Tuning a helical minibinder against an Hpt domain

The starting design is a helical minibinder of 94 residues, and modelling finds no convincing way for it to sit on its target, an Hpt domain-containing protein from Oligoflexus. All structures and binding outcomes here are computed predictions, with no affinity measurements behind them.

The target, possibly one domain of the full protein: MNAPAFDLNPLLEAVSGDRETMSQVISIFISSTRADVDALRDAIAKNDSKAVKSTAHHLKGSLLEMNAKALVTLALKLEQLGAAQQLAEAYPLWQELDVKLRSLVAVLNETEYRRTA

The starting binder: SEDIEGMTLEEAKEFLAELKKEKKRQQEYFKRKIEKADEGSSDLDSDIDPANREILRERLAQAFQYVREGRKPRRKINKKIRQARRVIRRLEKQ

Computed backbone of the complex, before any changes:
Amino acid sequence: MNAPAFDLNPLLEAVSGDRETMSQVISIFISSTRADVDALRDAIAKNDSKAVKSTAHHLKGSLLEMNAKALVTLALKLEQLGAAQQLAEAYPLWQELDVKLRSLVAVLNETEYRRTA
Amino acid sequence: SEDIEGMTLEEAKEFLAELKKEKKRQQEYFKRKIEKADEGSSDLDSDIDPANREILRERLAQAFQYVREGRKPRRKINKKIRQARRVIRRLEKQ
């Protein structure tokens, strides 16, 4: 059995088990990172290396706070491609990031800490 | 610092009740701060333009900041609650 893709225990300890606060932080995280991943796709399509670098940098920071190491690695690679102006190789990395983020979001939505509608 | 170990059973129960009230006040404080940071999120479209993306980034940063700021006070109060509960259990077994 592989280790889970992320570990929410540090965040849970930080909020002392406050499920509503945890759920609200998760909701804001999901909205912000979805927007960043979509903005990355658009920046790659426009061949905008500066926007790829800056968007990937911010996304990397958000993912670090959630201890999502595999996603951090992908965001770092995209940031580096933007800094090097080498976007020809960016789209496959974006696709892997998008798939993994959707998987993370699915797990977050199934936890007892998710916001319910 | 309080001498929880020297309390009577009634004193320890009252102290535990006060600690729980303070813990709830801290939870409500951080909840309000995160709600204020999240203000208006339900109005944002799923087809996010760049201006809305910056708003979401700021809200996430503020939410993470408040989570970090609450960590130490919350650990302190939980430690006292555990101590008070241990004292109550000991005294009830006399």
């Amino acid at each position: 059995m592989n280790a889970p893709a992320f570990d929410l225990n540090p965040l849970l300890e930080a909020v002392s088990g406050d499920r509503e606060t945890m759920s609200q932080v998760i909701s804001i995280f999901i909205s912000s990172t979805r927007a960043d991943v979509d903005a990355l796709r658009d920046a790659i399509a426009k061949n905008d290396s500066k926007a790829v670098k800056s968007t990937a940098h911010h996304l990397k920071g958000s993912l670090l706070e959630m201890n999502a190491k595999a996603l951090v690695t992908l965001a770092l690679k995209l940031e580096q491609l933007g800094a090097a102006q080498q976007l020809a190789e960016a789209y496959p990395l974006w696709q892997e990031l998008d798939v993994k983020l959707r998987s993370l979001v699915a797990v977050l939505n199934e936890t007892e800490y998710r916001r319910t509608a | 610092s309080e001498d929880i170990e020297g309390m009577t059973l009634e004193e320890a129960k009252e102290f535990l009740a006060e600690l729980k009230k303070e813990k709830k006040r801290q939870q409500e404080y951080f909840k309000r701060k995160i709600e204020k940071a999240d203000e208006g999120s339900s109005d944002l479209d799923s087809d996010i333009d760049p201006a809305n993306r910056e708003i979401l980034r700021e809200r996430l940063a503020q939410a993470f900041q408040y989570v970090r700021e609450g960590r130490k006070p919350r650990r302190k109060i939980n430690k006292k609650i555990r101590q008070a509960r241990r004292v109550i259990r000991r005294l009830e077994k006399q």

Each new design is built on the best so far, called the working design, and compared with it.

Binding is first evaluated for p.Asp38Asn with p.Ser41Thr, which together help predicted binding. The binder now settles into place, with Asn38 in its second helix resting against target Ile28, while Thr41 makes no lasting contact. Removing a negative charge beside a hydrophobic side chain plausibly helps, though the two changes are not tested separately. This becomes the working design.

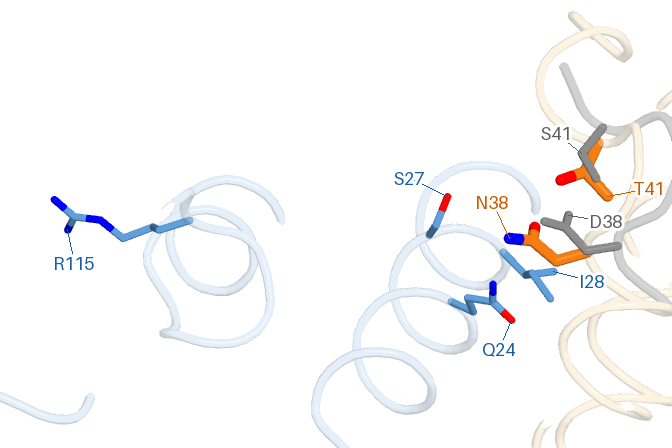
The binder's p.Asp38Asn and p.Ser41Thr are shown with target Gln24, Ser27, Ile28 and Arg115, with old side chains gray, new ones orange and target residues blue. Each close-up shows one of several predicted models, with close polar atoms joined by dashes; some don't hold up in repeat predictions, and the text doesn't count them.

After p.Arg74Leu and p.Asn78Asp, both in the fourth helix, predicted affinity improves. Binder Arg74 had lain against target Ala14 and hydrogen bonded to Ser16 and the backbone of Glu13 and Ala14. Leucine trades those interactions for a nonpolar contact with target Val15, while binder Asp78, at a previously idle position, picks up a hydrogen bond to target Ser16. The pair seems to offer each target residue a suitable partner, and both changes are kept.

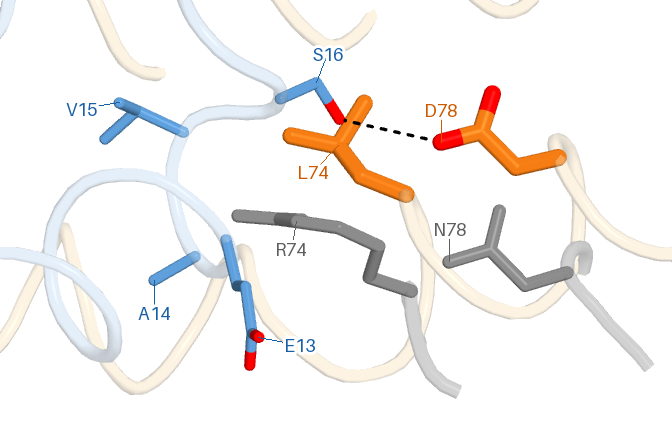
The changes p.Arg74Leu and p.Asn78Asp are shown with target Glu13, Ala14, Val15 and Ser16.

Compared with the working design, p.Asn38Phe with p.Arg68Lys produces much looser predicted binding. Phe38 adds target Val25 to the Gln24 and Ile28 that asparagine touched, but neighboring binder residues Ile34 and Glu35 lose their contacts, and Glu35 ends up near the like charge of target Asp18. The shorter Lys68 also loses arginine's salt bridge to target Glu65. Crowding, the lost charge pair or both could be responsible, and neither change is kept.

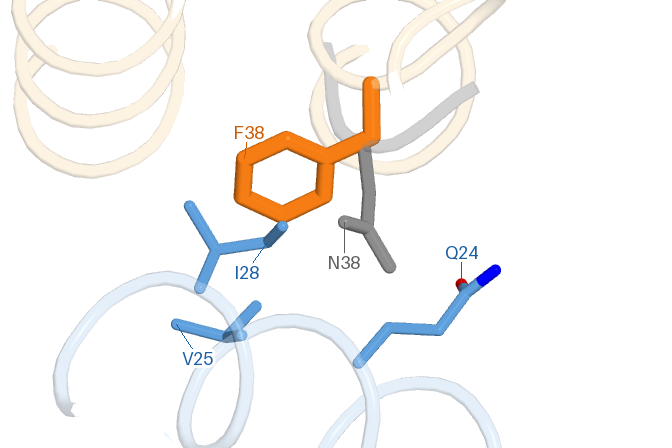
With the old binder laid onto the new pose, p.Asn38Phe is shown beside target Gln24, Val25 and Ile28.

Next come p.Ala37Val, p.Arg53Lys and p.Leu74Gln, and predicted binding worsens sharply. The binder no longer has a reliable placement. Its Ala37 had only grazed target Ile28, but Arg53 had rested on target Ala35 and Ala39, and Leu74 on target Val15. Putting polar glutamine against valine is one plausible cause among the three. The working design stays.

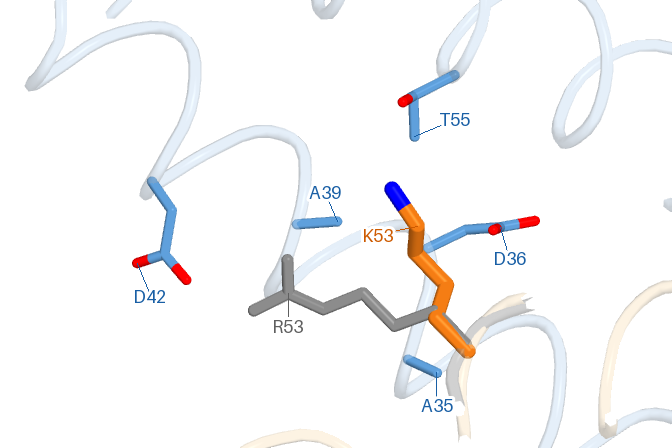
The change p.Arg53Lys is shown with target Ala35, Asp36, Ala39, Asp42 and Thr55.

Evaluated together, p.Arg57Ala and p.Leu60Tyr neither help nor hurt predicted binding appreciably. Alanine gives up arginine's salt bridge to target Asp36, hydrogen bond to Thr55 and contact with His58. Tyr60 lies against target Ser31 and Ser32, where leucine touched Ile28, Phe29 and Ser32. The binder shifts, and new polar contacts from its Lys23 and Gln27 to target Glu13 and Ser16 may offset the losses. The changes are set aside.

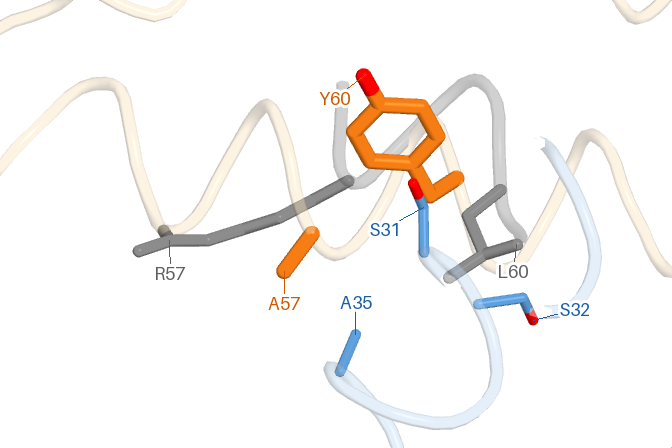
The changes p.Leu60Tyr and p.Arg57Ala are shown with target Ser31, Ser32 and Ala35, with the old binder laid onto the new pose.

With p.Gln27Asn, p.Asn38Ile and p.Phe64His, predicted affinity is reduced. Binder Asn27 gains a hydrogen bond to the backbone of target Ala14, and Ile38 touches the same residues asparagine did. His64, however, leaves target Val25 for Ser62, and binder Leu56 and Val67 lose contacts too. Poorer packing along the fourth helix may explain the decline, and all three changes are dropped.

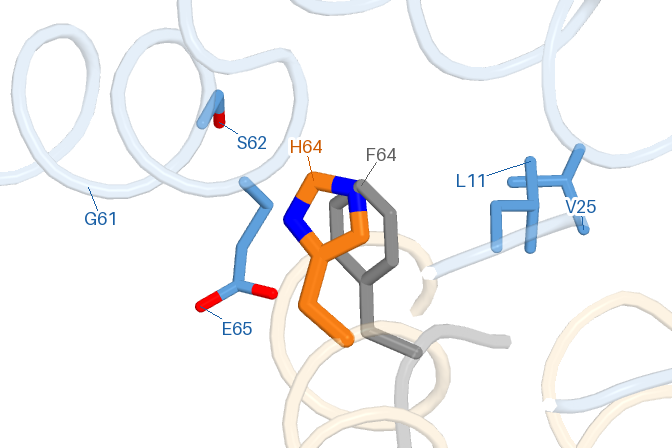
The change p.Phe64His is shown with target Leu11, Val25, Gly61, Ser62 and Glu65.

Set against the working design, p.Arg53Asn with p.Leu56Trp gives far looser predicted binding. No dependable pose remains. Asparagine may be too short to cover target Ala35 and Ala39 as arginine did, and tryptophan may be too bulky for leucine's place against target Ser31 and Ser32. Neither is carried forward.

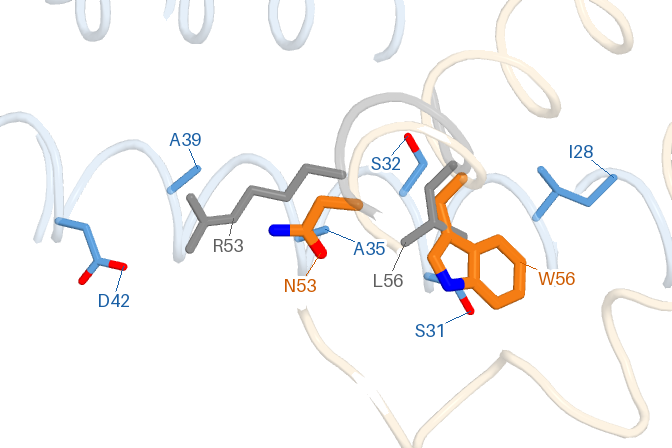
The changes p.Leu56Trp and p.Arg53Asn are shown with target Ile28, Ser31, Ser32, Ala35, Ala39 and Asp42.

For p.Gln26Ile on its own, predicted binding improves. Neither side chain at this second-helix position makes steady contact with the target, yet three other binder residues engage target Ser16: Lys23 hydrogen bonds to it, Gln27 bonds to its backbone, and Leu74 rests against it. The effect appears indirect, perhaps through how the binder's helices sit together. Ile26 joins the working design.

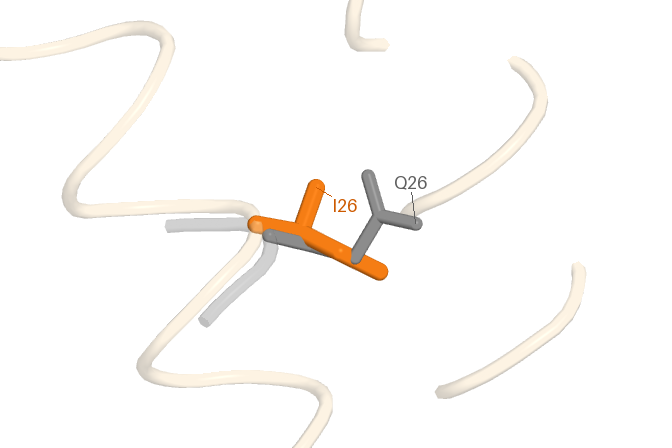
The change p.Gln26Ile is shown, with no target residue near enough to draw.

The combination of p.Ala37Met, p.Asp45Ala and p.Gly70Gln helps predicted binding. Met37 only brushes target Ile28, as alanine did. Ala45, in the third helix, meets target Ser31 where aspartate had no steady partner, and Gln70 reaches target Val15 where glycine scarcely touched Ala14. Binder Asn38 also gains a hydrogen bond to target Ser27, while binder Arg53 loses a salt bridge to target Asp42. Closer packing is a reasonable explanation, though no single change can claim it. All three are kept.

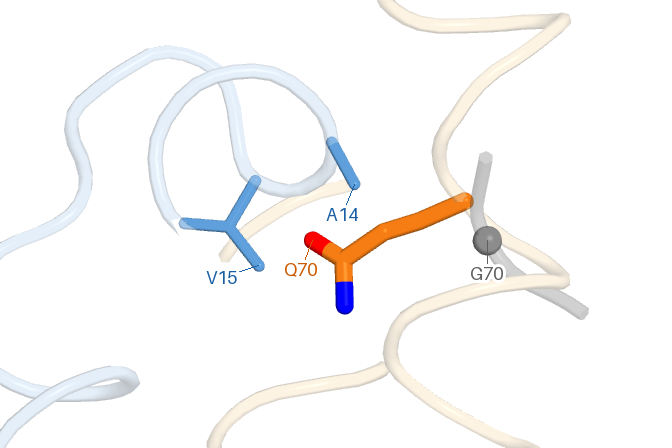
The change p.Gly70Gln is shown with target Ala14 and Val15.

Predicted affinity after p.Phe15Ala and p.Lys20Glu is essentially unchanged. Neither second-helix position holds a contact with the target before or after, which probably explains why losing a ring and reversing a charge matter so little. The working design stays.

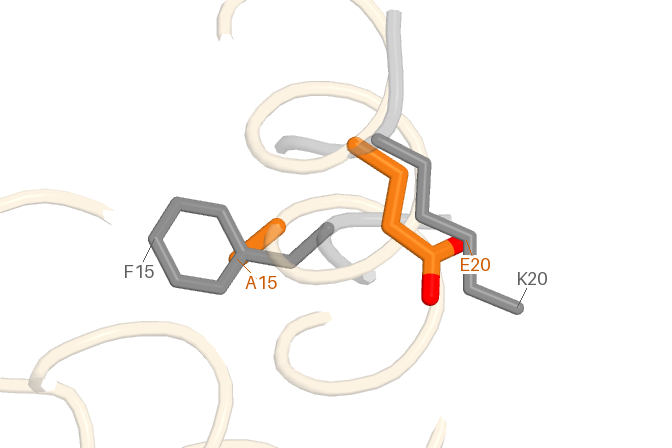
The changes p.Phe15Ala and p.Lys20Glu are shown, with no target residue within drawing range.

In a binder loop, p.Asp47Asn produces roughly equivalent predicted binding. Neither residue engages the target steadily. The hydrogen bond from binder Asn38 to target Ser27 disappears, suggesting that this particular bond contributes little. The change is not kept.

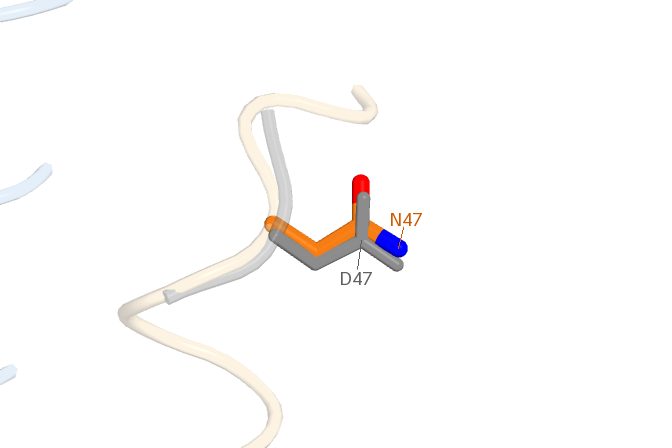
The change p.Asp47Asn is shown, with no target residue close enough to appear.

Under p.Lys31Met, p.Glu35Gln and p.Arg57Lys, predicted binding holds. Met31 replaces a salt bridge to target Glu20 with packing against Glu20 and Thr21, and Gln35 keeps glutamate's contact with target Gln24. Lys57 retains only target His58, but binder Arg53 takes over the salt bridge to target Asp36. These exchanges seem to balance, and the working design is left as it is.

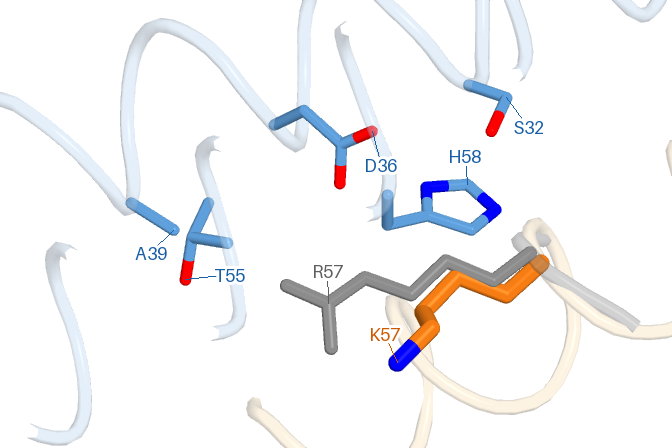
The change p.Arg57Lys is shown with target Ser32, Asp36, Ala39, Thr55 and His58.

Binding is next evaluated for p.Met37Ala, p.Asn38Leu and p.Ala84Val, which are predicted to hurt it badly. Ala37 and Val84 make no steady contact. Leucine cannot form asparagine's hydrogen bonds to target Gln24 and Ser27, and lies against Val25 instead. The binder shifts, and its Lys23 and Gln27 lose their hydrogen bonds around target Ser16. A hydrophobic residue at position 38 may favor a poorer alignment, though it is not tested alone. The changes are discarded.

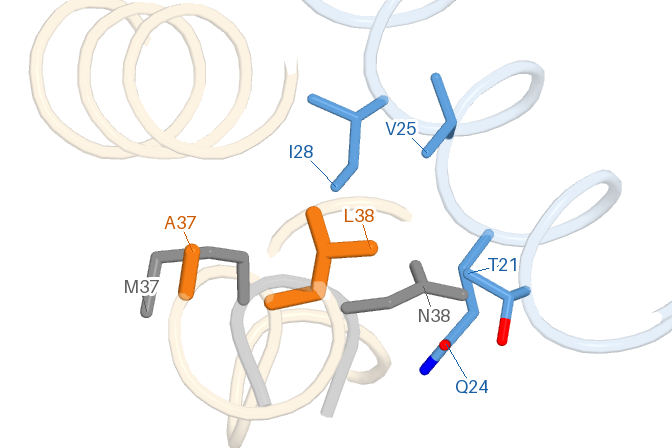
With the old binder laid onto the new pose, p.Asn38Leu and p.Met37Ala are shown beside target Thr21, Gln24, Val25 and Ile28.

After p.Leu74Arg, which restores the starting residue, predicted affinity is greatly reduced. Arginine still touches target Ser16 but loses Val15, and binder Lys23 and Gln27 again lose their hydrogen bonds there. As the only change, it shows that leucine matters in this design, probably because its compact nonpolar side chain fits against valine and lets the nearby polar groups line up. Leu74 stays.

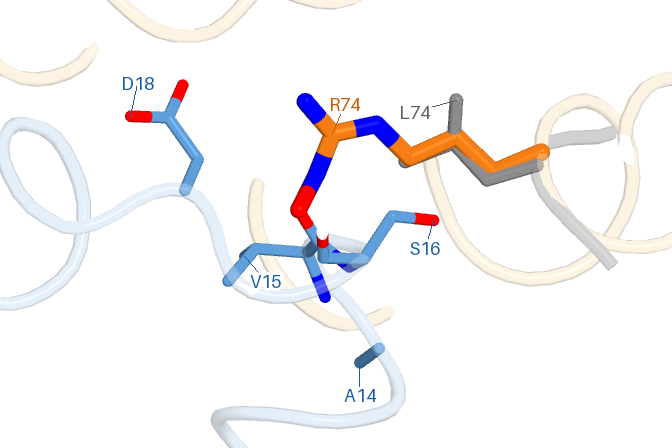
The change p.Leu74Arg is shown with target Ala14, Val15, Ser16 and Asp18.

Relative to the working design, p.Gln27Lys, p.Arg71Tyr and p.Leu74Val produce much looser predicted binding. Lys27 touches target Ser16 but lacks glutamine's bonds to the backbone of Val15 and Ser16. Tyr71 keeps arginine's contact with target Ala14 and adds Glu13, while the shorter Val74 loses target Val15. Binder Lys23 and Asp78 also release target Ser16. Being nonpolar may not suffice at position 74 without leucine's reach, though the other changes could share the blame. None is kept.

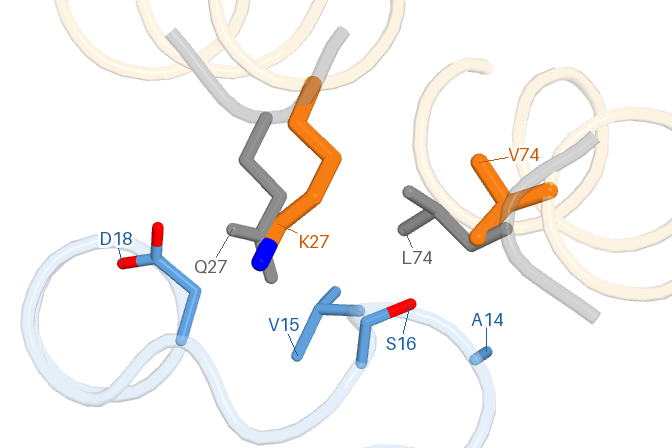
The changes p.Gln27Lys and p.Leu74Val are shown with target Ala14, Val15, Ser16 and Asp18.

With p.Ser46Asn and p.Lys72Glu, predicted binding holds about level. Neither position contacts the target steadily before or after. Binder Arg53 gains a salt bridge to target Asp42 while binder Arg75 loses one to target Glu13, an apparently even trade. The working design stands.

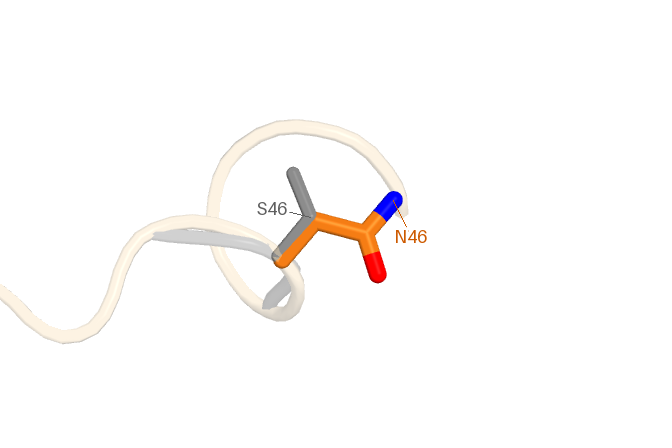
The change p.Ser46Asn is shown, with no target residue near enough to draw.

The best design overall carries p.Gln26Ile, p.Ala37Met, p.Asp38Asn, p.Ser41Thr, p.Asp45Ala, p.Gly70Gln, p.Arg74Leu and p.Asn78Asp. It has a confidently modelled interface and is predicted to bind far better than the start.

Its sequence: SEDIEGMTLEEAKEFLAELKKEKKRIQEYFKRKIEKMNEGTSDLASDIDPANREILRERLAQAFQYVREQRKPLRKIDKKIRQARRVIRRLEKQ

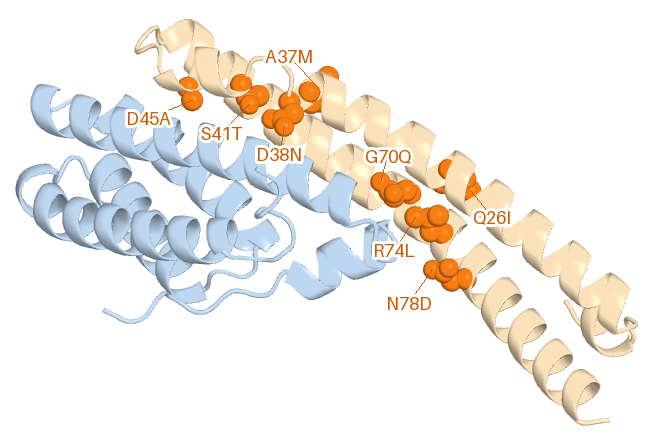
The whole final complex is shown with the target pale blue, the binder pale orange and the side chains that differ from the start as orange spheres.

The predictions favor a binder that covers target Val15 with nonpolar packing and surrounds target Ser16 with hydrogen bonding partners. On the binder, that means leucine at 74, the best-supported choice, with Val67 and Gln70 packing nearby and Lys23, Gln27 and Asp78 supplying the bonds. Ile26 appears to help indirectly. Along the fourth helix, the favored arrangement puts the binder's hydrophobic Leu56, Leu60 and Phe64 against the target surface around Val25, Ile28 and Ser32, flanked by long arginines: binder Arg53 over target Ala35 and Ala39, and binder Arg68 paired with target Glu65. Binder position 38 does best with small, neutral, polar asparagine beside target Gln24 and Ile28.

The salt bridges from binder positions 31, 57 and 75 look negotiable when other contacts compensate. The clearest thing to avoid is arginine at 74. With less certainty, since these came alongside other changes, the predictions also discourage glutamine or valine at 74, large hydrophobic residues at 38, tryptophan at 56, histidine at 64, and shorter replacements for the arginines at 53 and 68.